# Side-chain edits in a minibinder for 3-hydroxy-D-aspartate aldolase

The target was a bacterial 3-hydroxy-D-aspartate aldolase.

Target sequence: MTAPRPASVGMSIDEVDTPCLLVDLDAFERNVATVARFVAETGVRLRAHAKTHKSADIAAYQIEKGGAVGVCCQKVSEAEALVDGGIRDVLVSNQVVAPLKIDRLAALAKRARIIVCVDDAANVADLSAAAAKHGATIECLVEIDVGQDRCGVEPGADAVALAQKIAASPDLKFAGLQAYHGRAQHIRDYALRKAHIDFAIAATKQTLSQLYHAGIECGIVAGAGTGTFRFEGASGIYNELQCGSYVFMDADYQRVKGANGEGISDFDNALFVLTSVMSKTRPGKAVCDAGLKAQSVDSGMPVVFGRDDLRYVKCSDEHGVIEDPGNTLKLNDKLKLVPGHCDPTVNLYDWYVAVRGGRVEAVWPVTARGRVA

Starting minibinder sequence: SNKYSKAEKEEFREDIAIQLRILAEQRKFATDLVAELRAEGGEENEKKIKELTEMFNTLARLVTKRVNSLRAKL

Predicted starting complex, target first:
């Protein structure tokens, strides 16, 4: 039994109960259009990352209107939810090694185009066996470590060796390279962020050269996130971008600097936790109904949108404390909180409430909510 | 300095360690690739060596600047 809907189409935002996960449709659509224009102008592909929003509706919008050829996700259960929701081209941009997960992935490959990342020859063998068992084809990207210091083989010969093993597996297809520098995404200094990506590009280019000399075609050269996509996309080396956070943004991304030393201006905040003031008994302080259980605080406290005079300073399970030096807040006043980190915040909700001009236009399920395996 | 919390200083130390580890990995990549290109030789490969060397020197300078800035906060 699904949770009851938090709103109906046509409601004013003033009628929506709180806390709720709110999408500003105008900002969301502008964010999507920005990346769509970039990929149209450069000719690279977008494989939009669904780990951020976990929504089949948003994924479909990105494919239909946002220039995306398909989506990424991080876990098999996310891929299953997205395929159940009608998405037919999914990269699990992660290693899938556990036997039960490999079996589920192979079964899923009968229902959709499934691509997975690999960095180990034993994993390639296991994927091949599962694909054969199910009569499926699984496509593989070899992940190379281009500075993330997490997964991936070293660029160059190790990647070629894995590509050869995949190519020798009749139920697998070598689809290309995964070359994602995740640690670069939130580097605040523009020049340092660019320098990290320049090396990722160089390492990827060298690996491509070695694949070419080995006679191996490499159709996908994938990476990039919201903080770096303009570097990879302009390189002539990467041909598929994996941006995710751009649709919503969060307070963590707002600290990343652009070329001029000021904050990135490419995207607007489109995701909020709508909250209500529930207590106002002391000067300079208000308490709202969005506490720790309504949002993630792993990347800092939320920011009160459009109110530089207010500061969300701490929380407990069900309460958020707001400094209000001007004593501007009253009971039932509604505030929009920009999450410190959107991905884990989204995972706490069953529904998005999508608004335009102060009215609810759509209510979307968080299709892959809780899908962490 | 007491300007930063214990938790903030621990984050600075972690960032320093990560930046230095990435720089070491990129140094190894650049050194190995330069050696291969030199052994192969040719005008095109000398151009690639120059570009890679300049790229590495830029990264090293910026990482050093960030590390020094973070160390000053400890």
């Amino acid at each position: 039994m699904t949770a009851p809907r938090p709103a109906s189409v046509g409601m004013s935002i003033d009628e929506v109960d709180t806390p709720c996960l709110l999408v500003d449709l105008d900002a969301f659509e502008r964010n999507v259009a920005t990346v769509a224009r970039f990929v149209a102008e450069t000719g690279v592909r977008l494989r939009a990352h669904a780990k951020t929003h976990k929504s089949a509706d948003i994924a479909a919008y990105q494919i239909e209107k946002g220039g995306a050829v398909g989506v990424c996700c991080q876990k098999v259960s996310e891929a299953e939810a997205l395929v159940d929701g009608g998405i037919r081209d999914v990269l699990v941009s992660n290693q899938v090694v556990a036997p039960l997960k490999i079996d589920r992935l192979a079964a899923l490959a009968k229902r959709a185009r499934i691509i997975v990342c690999v960095d180990d020859a034993a994993n390639v063998a296991d994927l091949s066996a599962a694909a054969a068992k199910h009569g499926a084809t699984i496509e593989c990207l070899v992940e190379i470590d281009v500075g993330q210091d997490r997964c991936g083989v070293e660029p160059g010969a190790d990647a070629v060796a894995l590509a050869q093993k995949i190519a020798a597996s009749p139920d697998l297809k070598f689809a290309g390279l995964q070359a994602y520098h995740g640690r670069a995404q939130h580097i605040r200094d523009y020049a340092l962020r660019k320098a990290h990506i320049d090396f990722a590009i160089a390492a990827t280019k060298q690996t491509l050269s070695q694949l070419y000399h080995a006679g191996i075609e490499c159709g996908i050269v994938a990476g990039a996130g919201t903080g770096t996509f303009r570097f990879e996309g302009a390189s002539g080396i990467y041909n598929e971008l994996q941006c995710g956070s751009y649709v919503f943004m969060d307070a963590d991304y707002q600290r990343v600097k652009g070329a001029n030393g000021e904050g990135i201006s490419d995207f607007d905040n489109a995701l909020f936790v709508l909250t209500s003031v529930m207590s106002k008994t002391r000067p300079g302080k208000a308490v709202c109904d969005a506490g720790l259980k309504a949002q993630s605080v792993d990347s800092g406290m939320p920011v009160v949108f459009g109110r530089d005079d207010l500061r969300y300073v701490k929380c407990s399970d069900e309460h958020g404390v707001i400094e209000d030096p001007g004593n501007t807040l009253k009971l039932n006043d509604k505030l929009k909180l920009v999450p410190g980190h959107c991905d884990p915040t989204v995972n706490l909700y069953d529904w998005y409430v999508a608004v335009r001009g102060g009215r609810v236009e759509a209510v979307w399920p968080v299709t892959a909510r809780g899908r962490v395996a | 300095s007491n300007k930063y919390s214990k938790a903030e200083k621990e984050e600075f130390r972690e960032d320093i360690a990560i930046q230095l580890r990435i720089l070491a990995e990129q140094r190894k990549f650049a050194t190995d690739l330069v050696a291969e290109l030199r052994a192969e030789g040719g005008e095109e490969n000398e151009k690639k060596i120059k570009e890679l060397t300049e790229m590495f020197n830029t990264l090293a300078r910026l990482v050093t600047k960030r590390v020094n800035s973070l160390r000053a906060k400890l």

Every structure and outcome described here reflects how a prediction model saw the interface, and none was measured in a lab.

1. The first variant carried E25R, in the binder's first helix. In the starting design, E25 lay close to the target's D145 and D149, loop residues that share its negative charge. Computed binding went up, and the variant became the parent, the design on which further edits were made and against which they were judged. R25 rested against D145 and formed salt bridges with D145 and E154, while the binder's Q26 gained a hydrogen bond to the backbone of the target's V146. Reversing the charge probably turned repulsion from this acidic loop into attraction.

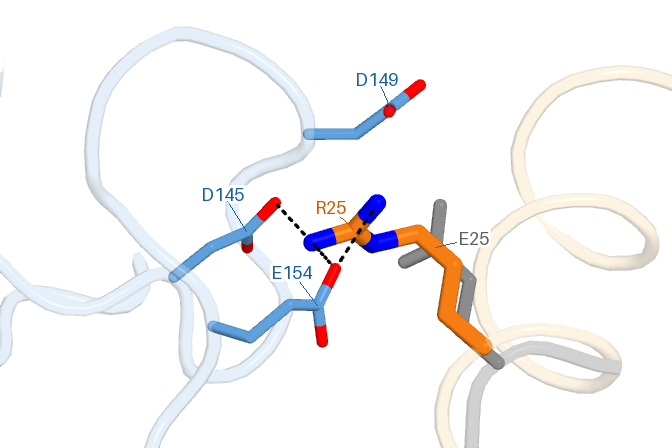
E25R is shown with D145, D149 and E154, with the old side chain in gray, the new one in orange and the target's residues in blue. In every panel, a dashed line is a polar contact in that particular model; the text counts only contacts that most of the models share.

2. R21N changed a first-helix arginine that lay against the target's D149 and formed a salt bridge with it, though it also sat near the target's positively charged R183. Predicted binding was weaker, so the parent kept R21. The asparagine only grazed D149. The binder's R25 picked up a salt bridge to D149 but lost its close fit against D145. The reach and charge of R21 seem to have been worth more than any repulsion from R183.

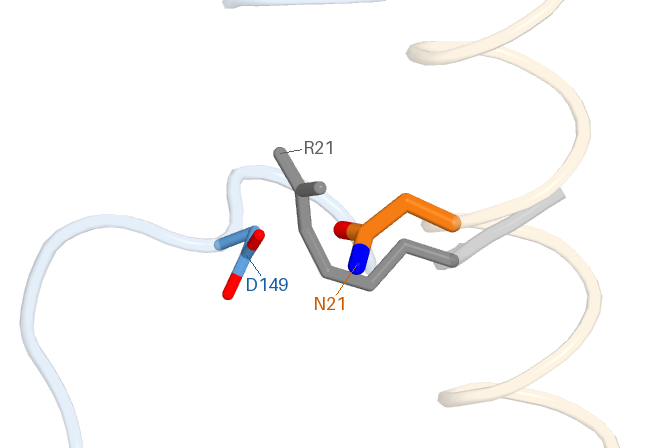
R21N is shown beside the target's D149.

3. Farther along the first helix, L33N replaced a leucine that leaned on Q206, in a helix of the target. The edit was predicted to be damaging and was dropped. N33 made a hydrogen bond to Q206, but the leucine's packing was gone. A polar group must give up water to make such a bond, so the gain may have been too small to repay the lost contact surface.

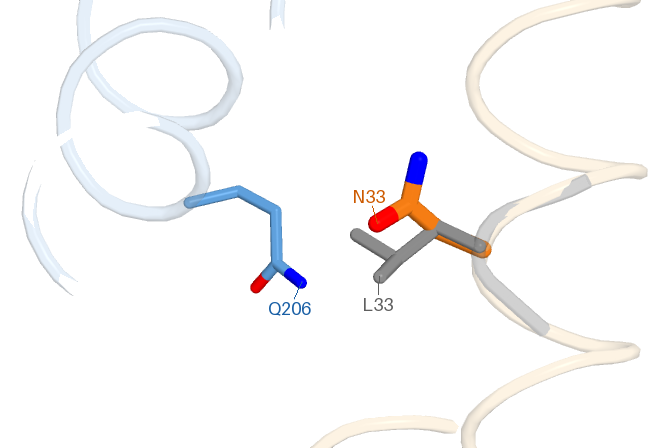
L33N is shown beside the target's Q206.

4. R25K exchanged one positive side chain for another, where the parent's arginine lay against the target's D145 and paired with both D145 and E154. Computed binding stayed about the same, and R25 remained. The lysine formed salt bridges with D145, D149 and E154, without the arginine's snug contact. This suggests that positive charge mattered more at this position than the shape of the group carrying it.

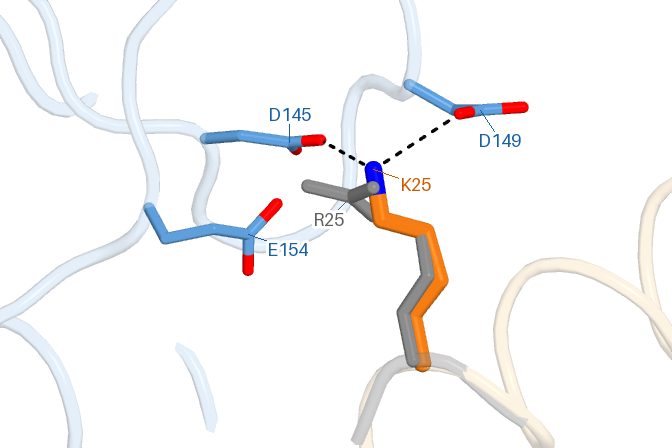
R25K is shown with the target's D145, D149 and E154.

5. L33R returned to the binder leucine that rested on the target's Q206. Predicted binding was stronger, and this variant became the parent, now carrying E25R+L33R. R33 hydrogen-bonded to Q206 and lay against both Q206 and Q210. Elsewhere, the binder's K48 gained a hydrogen bond to the target's S209 and its E51 a salt bridge to K205, while its M55 lost contact with F199. Unlike asparagine, arginine has a long stem as well as a polar tip, which probably let it add a hydrogen bond without giving up packing.

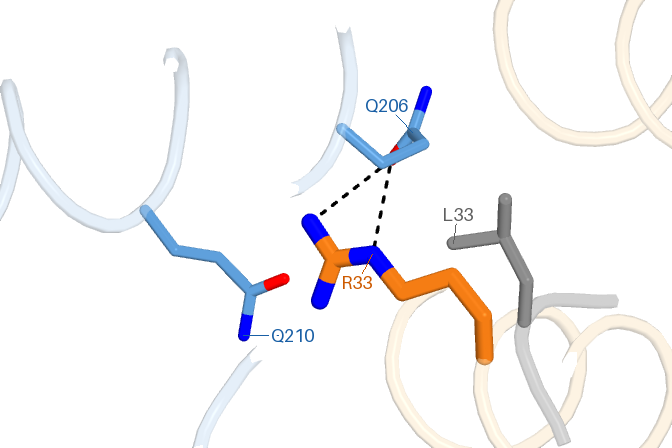
L33R is shown with the target's Q206 and Q210.

6. A30W put a tryptophan in the first helix, where a small alanine sat against the target's F199. Computed binding went down sharply, and the edit was discarded. For all its size, W30 made only glancing contact with F199, and the links from the binder's K48 and E51 to the target's S209 and K205 disappeared. A likely explanation is that the rigid ring system could not fit the alanine's space and disturbed how the binder sat.

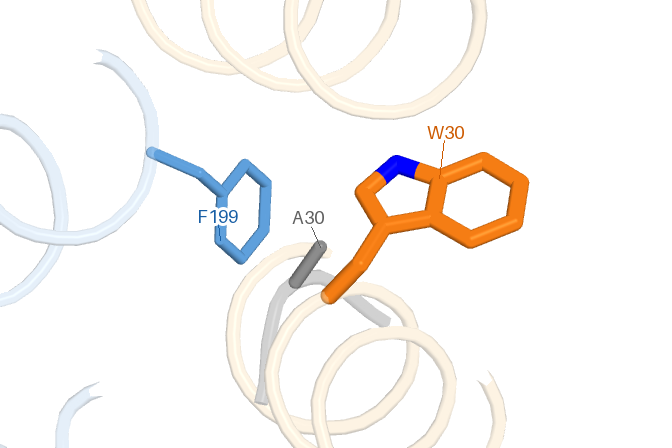
A30W is shown beside the target's F199.

7. A30M replaced the same alanine, next to the target's F199, with methionine. The edit was predicted to be tolerated, with no clear gain, so the parent kept A30. M30 hardly met F199, and the salt bridge from the binder's E51 to the target's K205 was lost. A flexible chain can presumably bend away from a tight spot where tryptophan cannot, although its extra length added no useful contact.

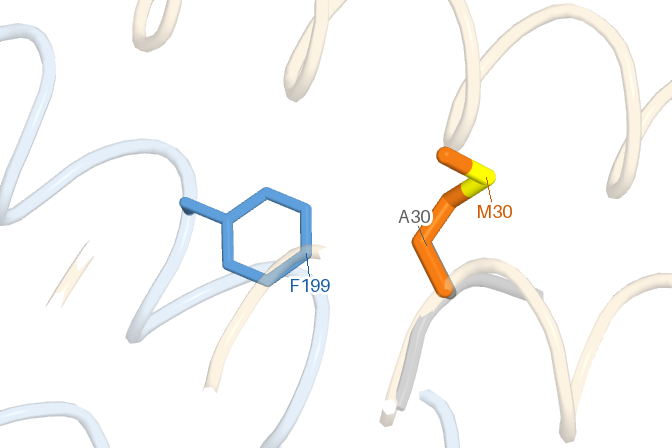
A30M is shown beside the target's F199.

8. In the binder's second helix, L62I altered a leucine that touched A191 and L192 on a target helix. Predicted binding was essentially unchanged, and L62 stayed. The isoleucine still met L192 and traded A191 for A195. One small hydrophobic contact apparently stood in for another, suggesting that this patch could accept either branching pattern.

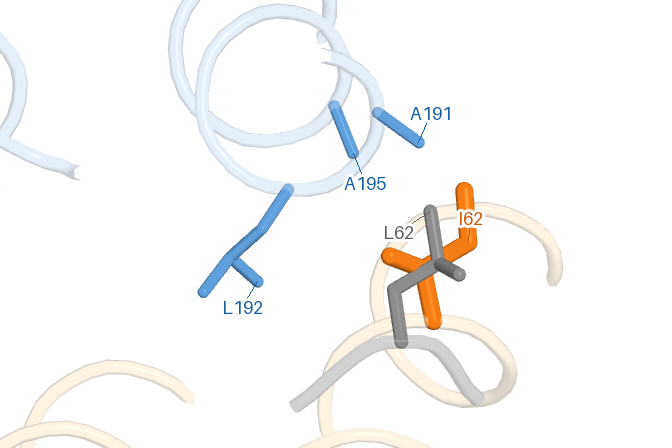
L62I is shown with the target's A191, L192 and A195.

9. F29L changed a first-helix phenylalanine whose ring spanned the target's loop residue P155 and its helical residues F199, A203 and Q206. Predicted binding was much weaker, and the parent stood. Of those partners, the leucine kept only P155. The binder's R33 also lost its hydrogen bond to Q206 and its contact with Q210, and its K48 lost the bond to S209. New contacts from the binder's R25 and M55 did not compensate. The broad ring probably filled a space that leucine could not, and may have helped position its neighbors.

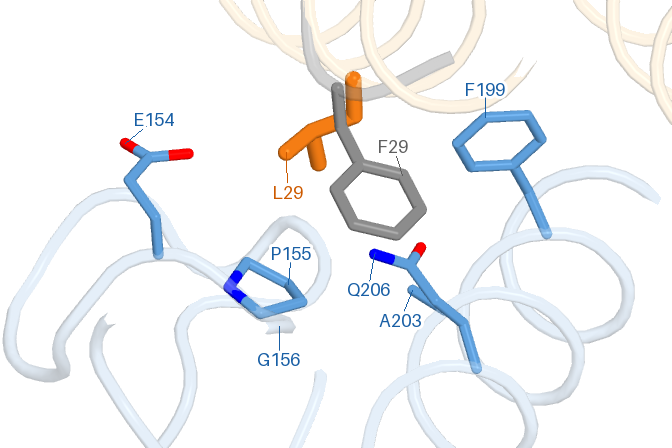
F29L is shown with the target's E154, P155, G156, F199, A203 and Q206.

10. M55W swapped out a second-helix methionine that lay against the target's D198 and A202. The edit was predicted to be severely damaging and was not kept. The prediction gave no reliable placement of the binder on the target, so there were no new contacts to interpret. Tryptophan may have been too bulky and stiff to lie against the target helix, but that remains a guess from general chemistry.

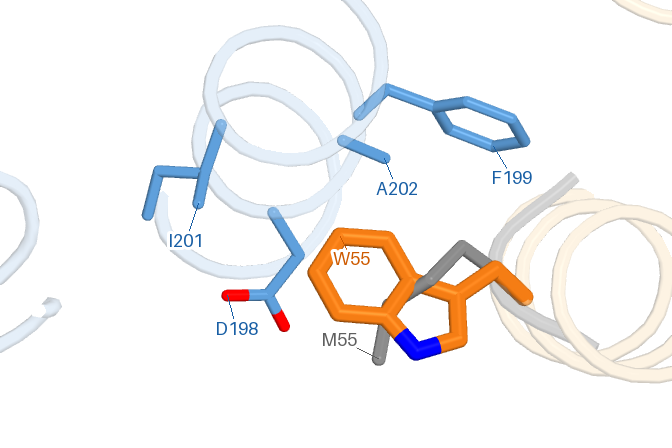
M55W is shown with the target's D198, F199, I201 and A202.

11. L52Y, also in the second helix, replaced a leucine in contact with the target's F199. Computed binding went down, leaving the parent as it was. The tyrosine lost F199 and only brushed A202 and Q206. The binder's I22, F29 and R33 lost their respective contacts with R183, P155 and Q210, although its M55 regained F199 and its R25 bonded to the backbone of D145. The longer, more polar side chain probably fitted poorly beside F199 and shifted the interface.

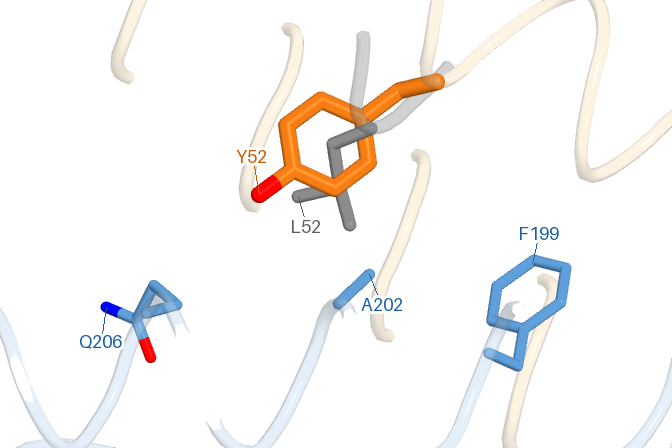
L52Y is shown with the target's F199, A202 and Q206.

12. L59F introduced a ring where a second-helix leucine nestled among the target's A195, H196 and F199. This variant had weaker predicted binding and was set aside. F59 touched the same residues, so its own contacts did not explain the result. Elsewhere, the binder's I22 lost R183, its Q26 lost the bond to V146 and its F29 traded P155 for A202, while its R25 and M55 gained contacts. The extra bulk may have nudged the helices into a less favorable fit.

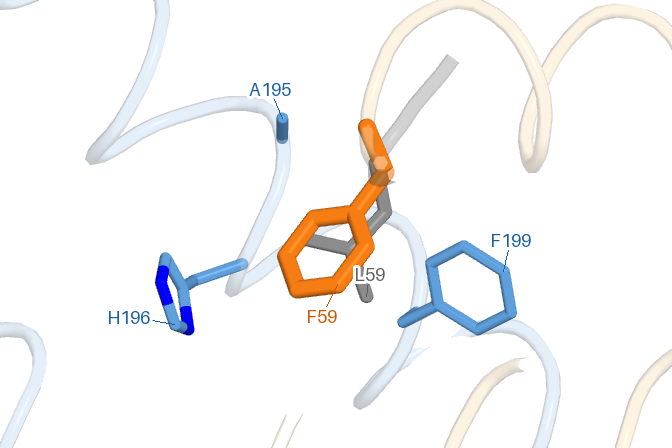
L59F is shown with the target's A195, H196 and F199.

13. I18L changed the branching of a first-helix isoleucine that rested against the target's R183. Computed binding fell, and the edit was not carried forward. L18 still lay against R183, and the only other change was that the binder's R21 no longer sat near that like charge, which should if anything have helped. The contacts offered no explanation for the decline.

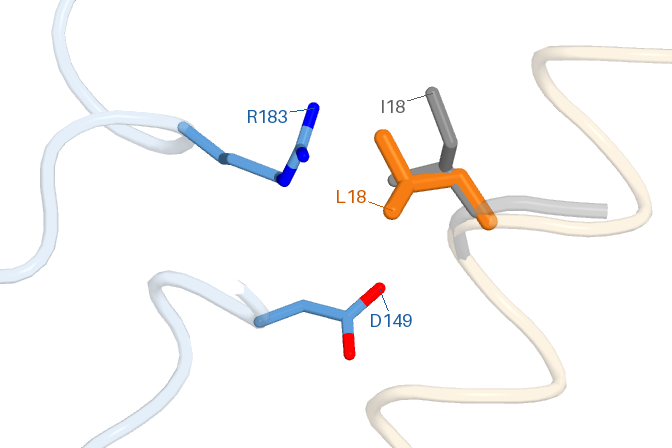
I18L is shown with the target's D149 and R183.

14. F56V substituted valine for a second-helix phenylalanine that pressed against the target's F199. Predicted binding was far weaker, so F56 was retained. The valine made no lasting contact with the target, and the binder's L52 and L59 also came away from F199. The large ring appears to have held together a hydrophobic cluster around that residue. Valine's modest tendency to form helices could have added to the cost.

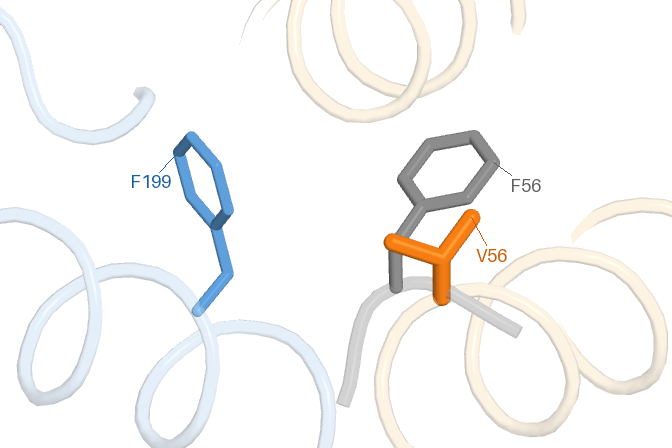
F56V is shown beside the target's F199.

15. Q26M replaced a first-helix glutamine that touched the target's F199 and hydrogen-bonded to the backbone of V146. The edit was predicted to be damaging, and the parent kept Q26. Methionine preserved the F199 contact but lost the hydrogen bond. The binder's F29 also lost P155, and its R33 lost the Q206 bond and the Q210 contact, though its M55 regained F199. Glutamine's polar tip probably suited this boundary between loop backbone and hydrophobic surface better than a nonpolar one did.

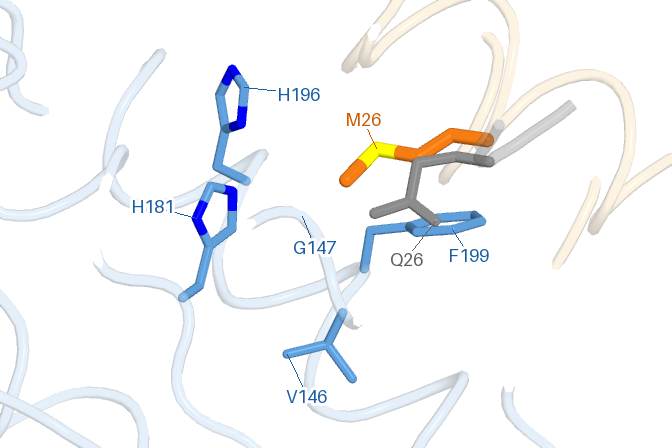
Q26M is shown with the target's V146, G147, H181, H196 and F199.

16. I18Y placed a tyrosine at the first-helix position where isoleucine leaned on the target's R183. The edit was predicted to be advantageous, and the variant became the parent. Y18 lay against D149, R183 and H196, and hydrogen-bonded to H181 and the backbone of G147. The binder's E14 gained a salt bridge with R183, its R25 bonded to the backbone of D145, and its F29 traded P155 for A202. Its I22 lost R183 and its Q26 lost the bond to V146, so that bond was apparently dispensable in this setting. Tyrosine probably helped by combining a broad ring with a hydroxyl that reached polar partners unavailable to isoleucine or leucine.

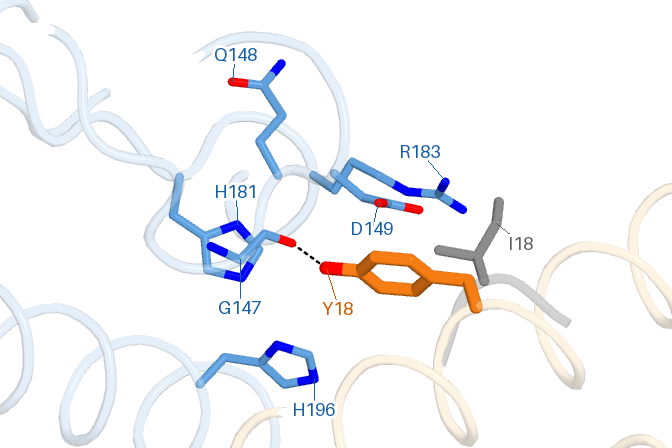
I18Y is shown with the target's G147, Q148, D149, H181, R183 and H196.

The best design overall carried I18Y+E25R+L33R. Its predicted binding was far stronger than that of the starting design, and its interface was modeled with confidence.

Final minibinder sequence: SNKYSKAEKEEFREDIAYQLRILARQRKFATDRVAELRAEGGEENEKKIKELTEMFNTLARLVTKRVNSLRAKL

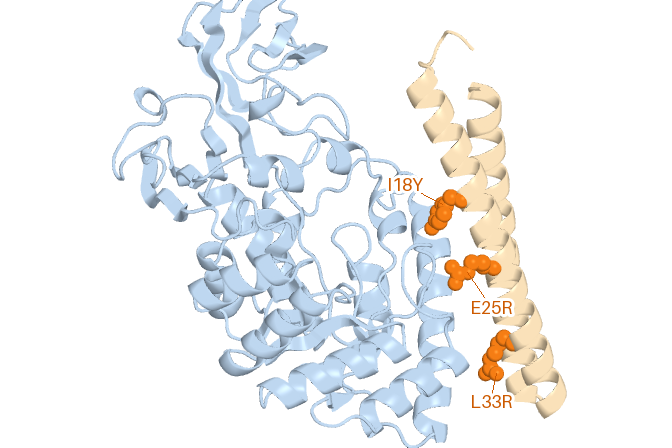
The whole final complex is shown with the target in pale blue, the binder in pale orange and the side chains that differ from the start as orange spheres.

Against this target, the predictions favored a closely fitted, mostly hydrophobic surface over the helix bearing F199. The binder's F29 and F56 appeared central, since a smaller aliphatic residue at either position sharply lowered computed binding. Around them, the binder's L52, M55 and L59 were each preferred to the larger aromatic residue tried in their place. Binder position 30 accepted alanine or flexible methionine, and position 62 accepted leucine or isoleucine.

Around that core, the predictions favored polar side chains with enough reach to meet their partners. The target's acidic loop, with D145, D149 and E154, was best matched by arginine at binder position 21 and arginine or lysine at 25. Glutamine was preferred to methionine at 26. Tyrosine at 18 and arginine at 33 each combined packing with hydrogen bonding, and each raised computed binding. The choices to avoid, by these predictions, were negative charge facing the acidic loop, short polar residues at 21 or 33, leucine at 18, loss of the rings at 29 or 56, and bulky new rings at 30, 52, 55 or 59.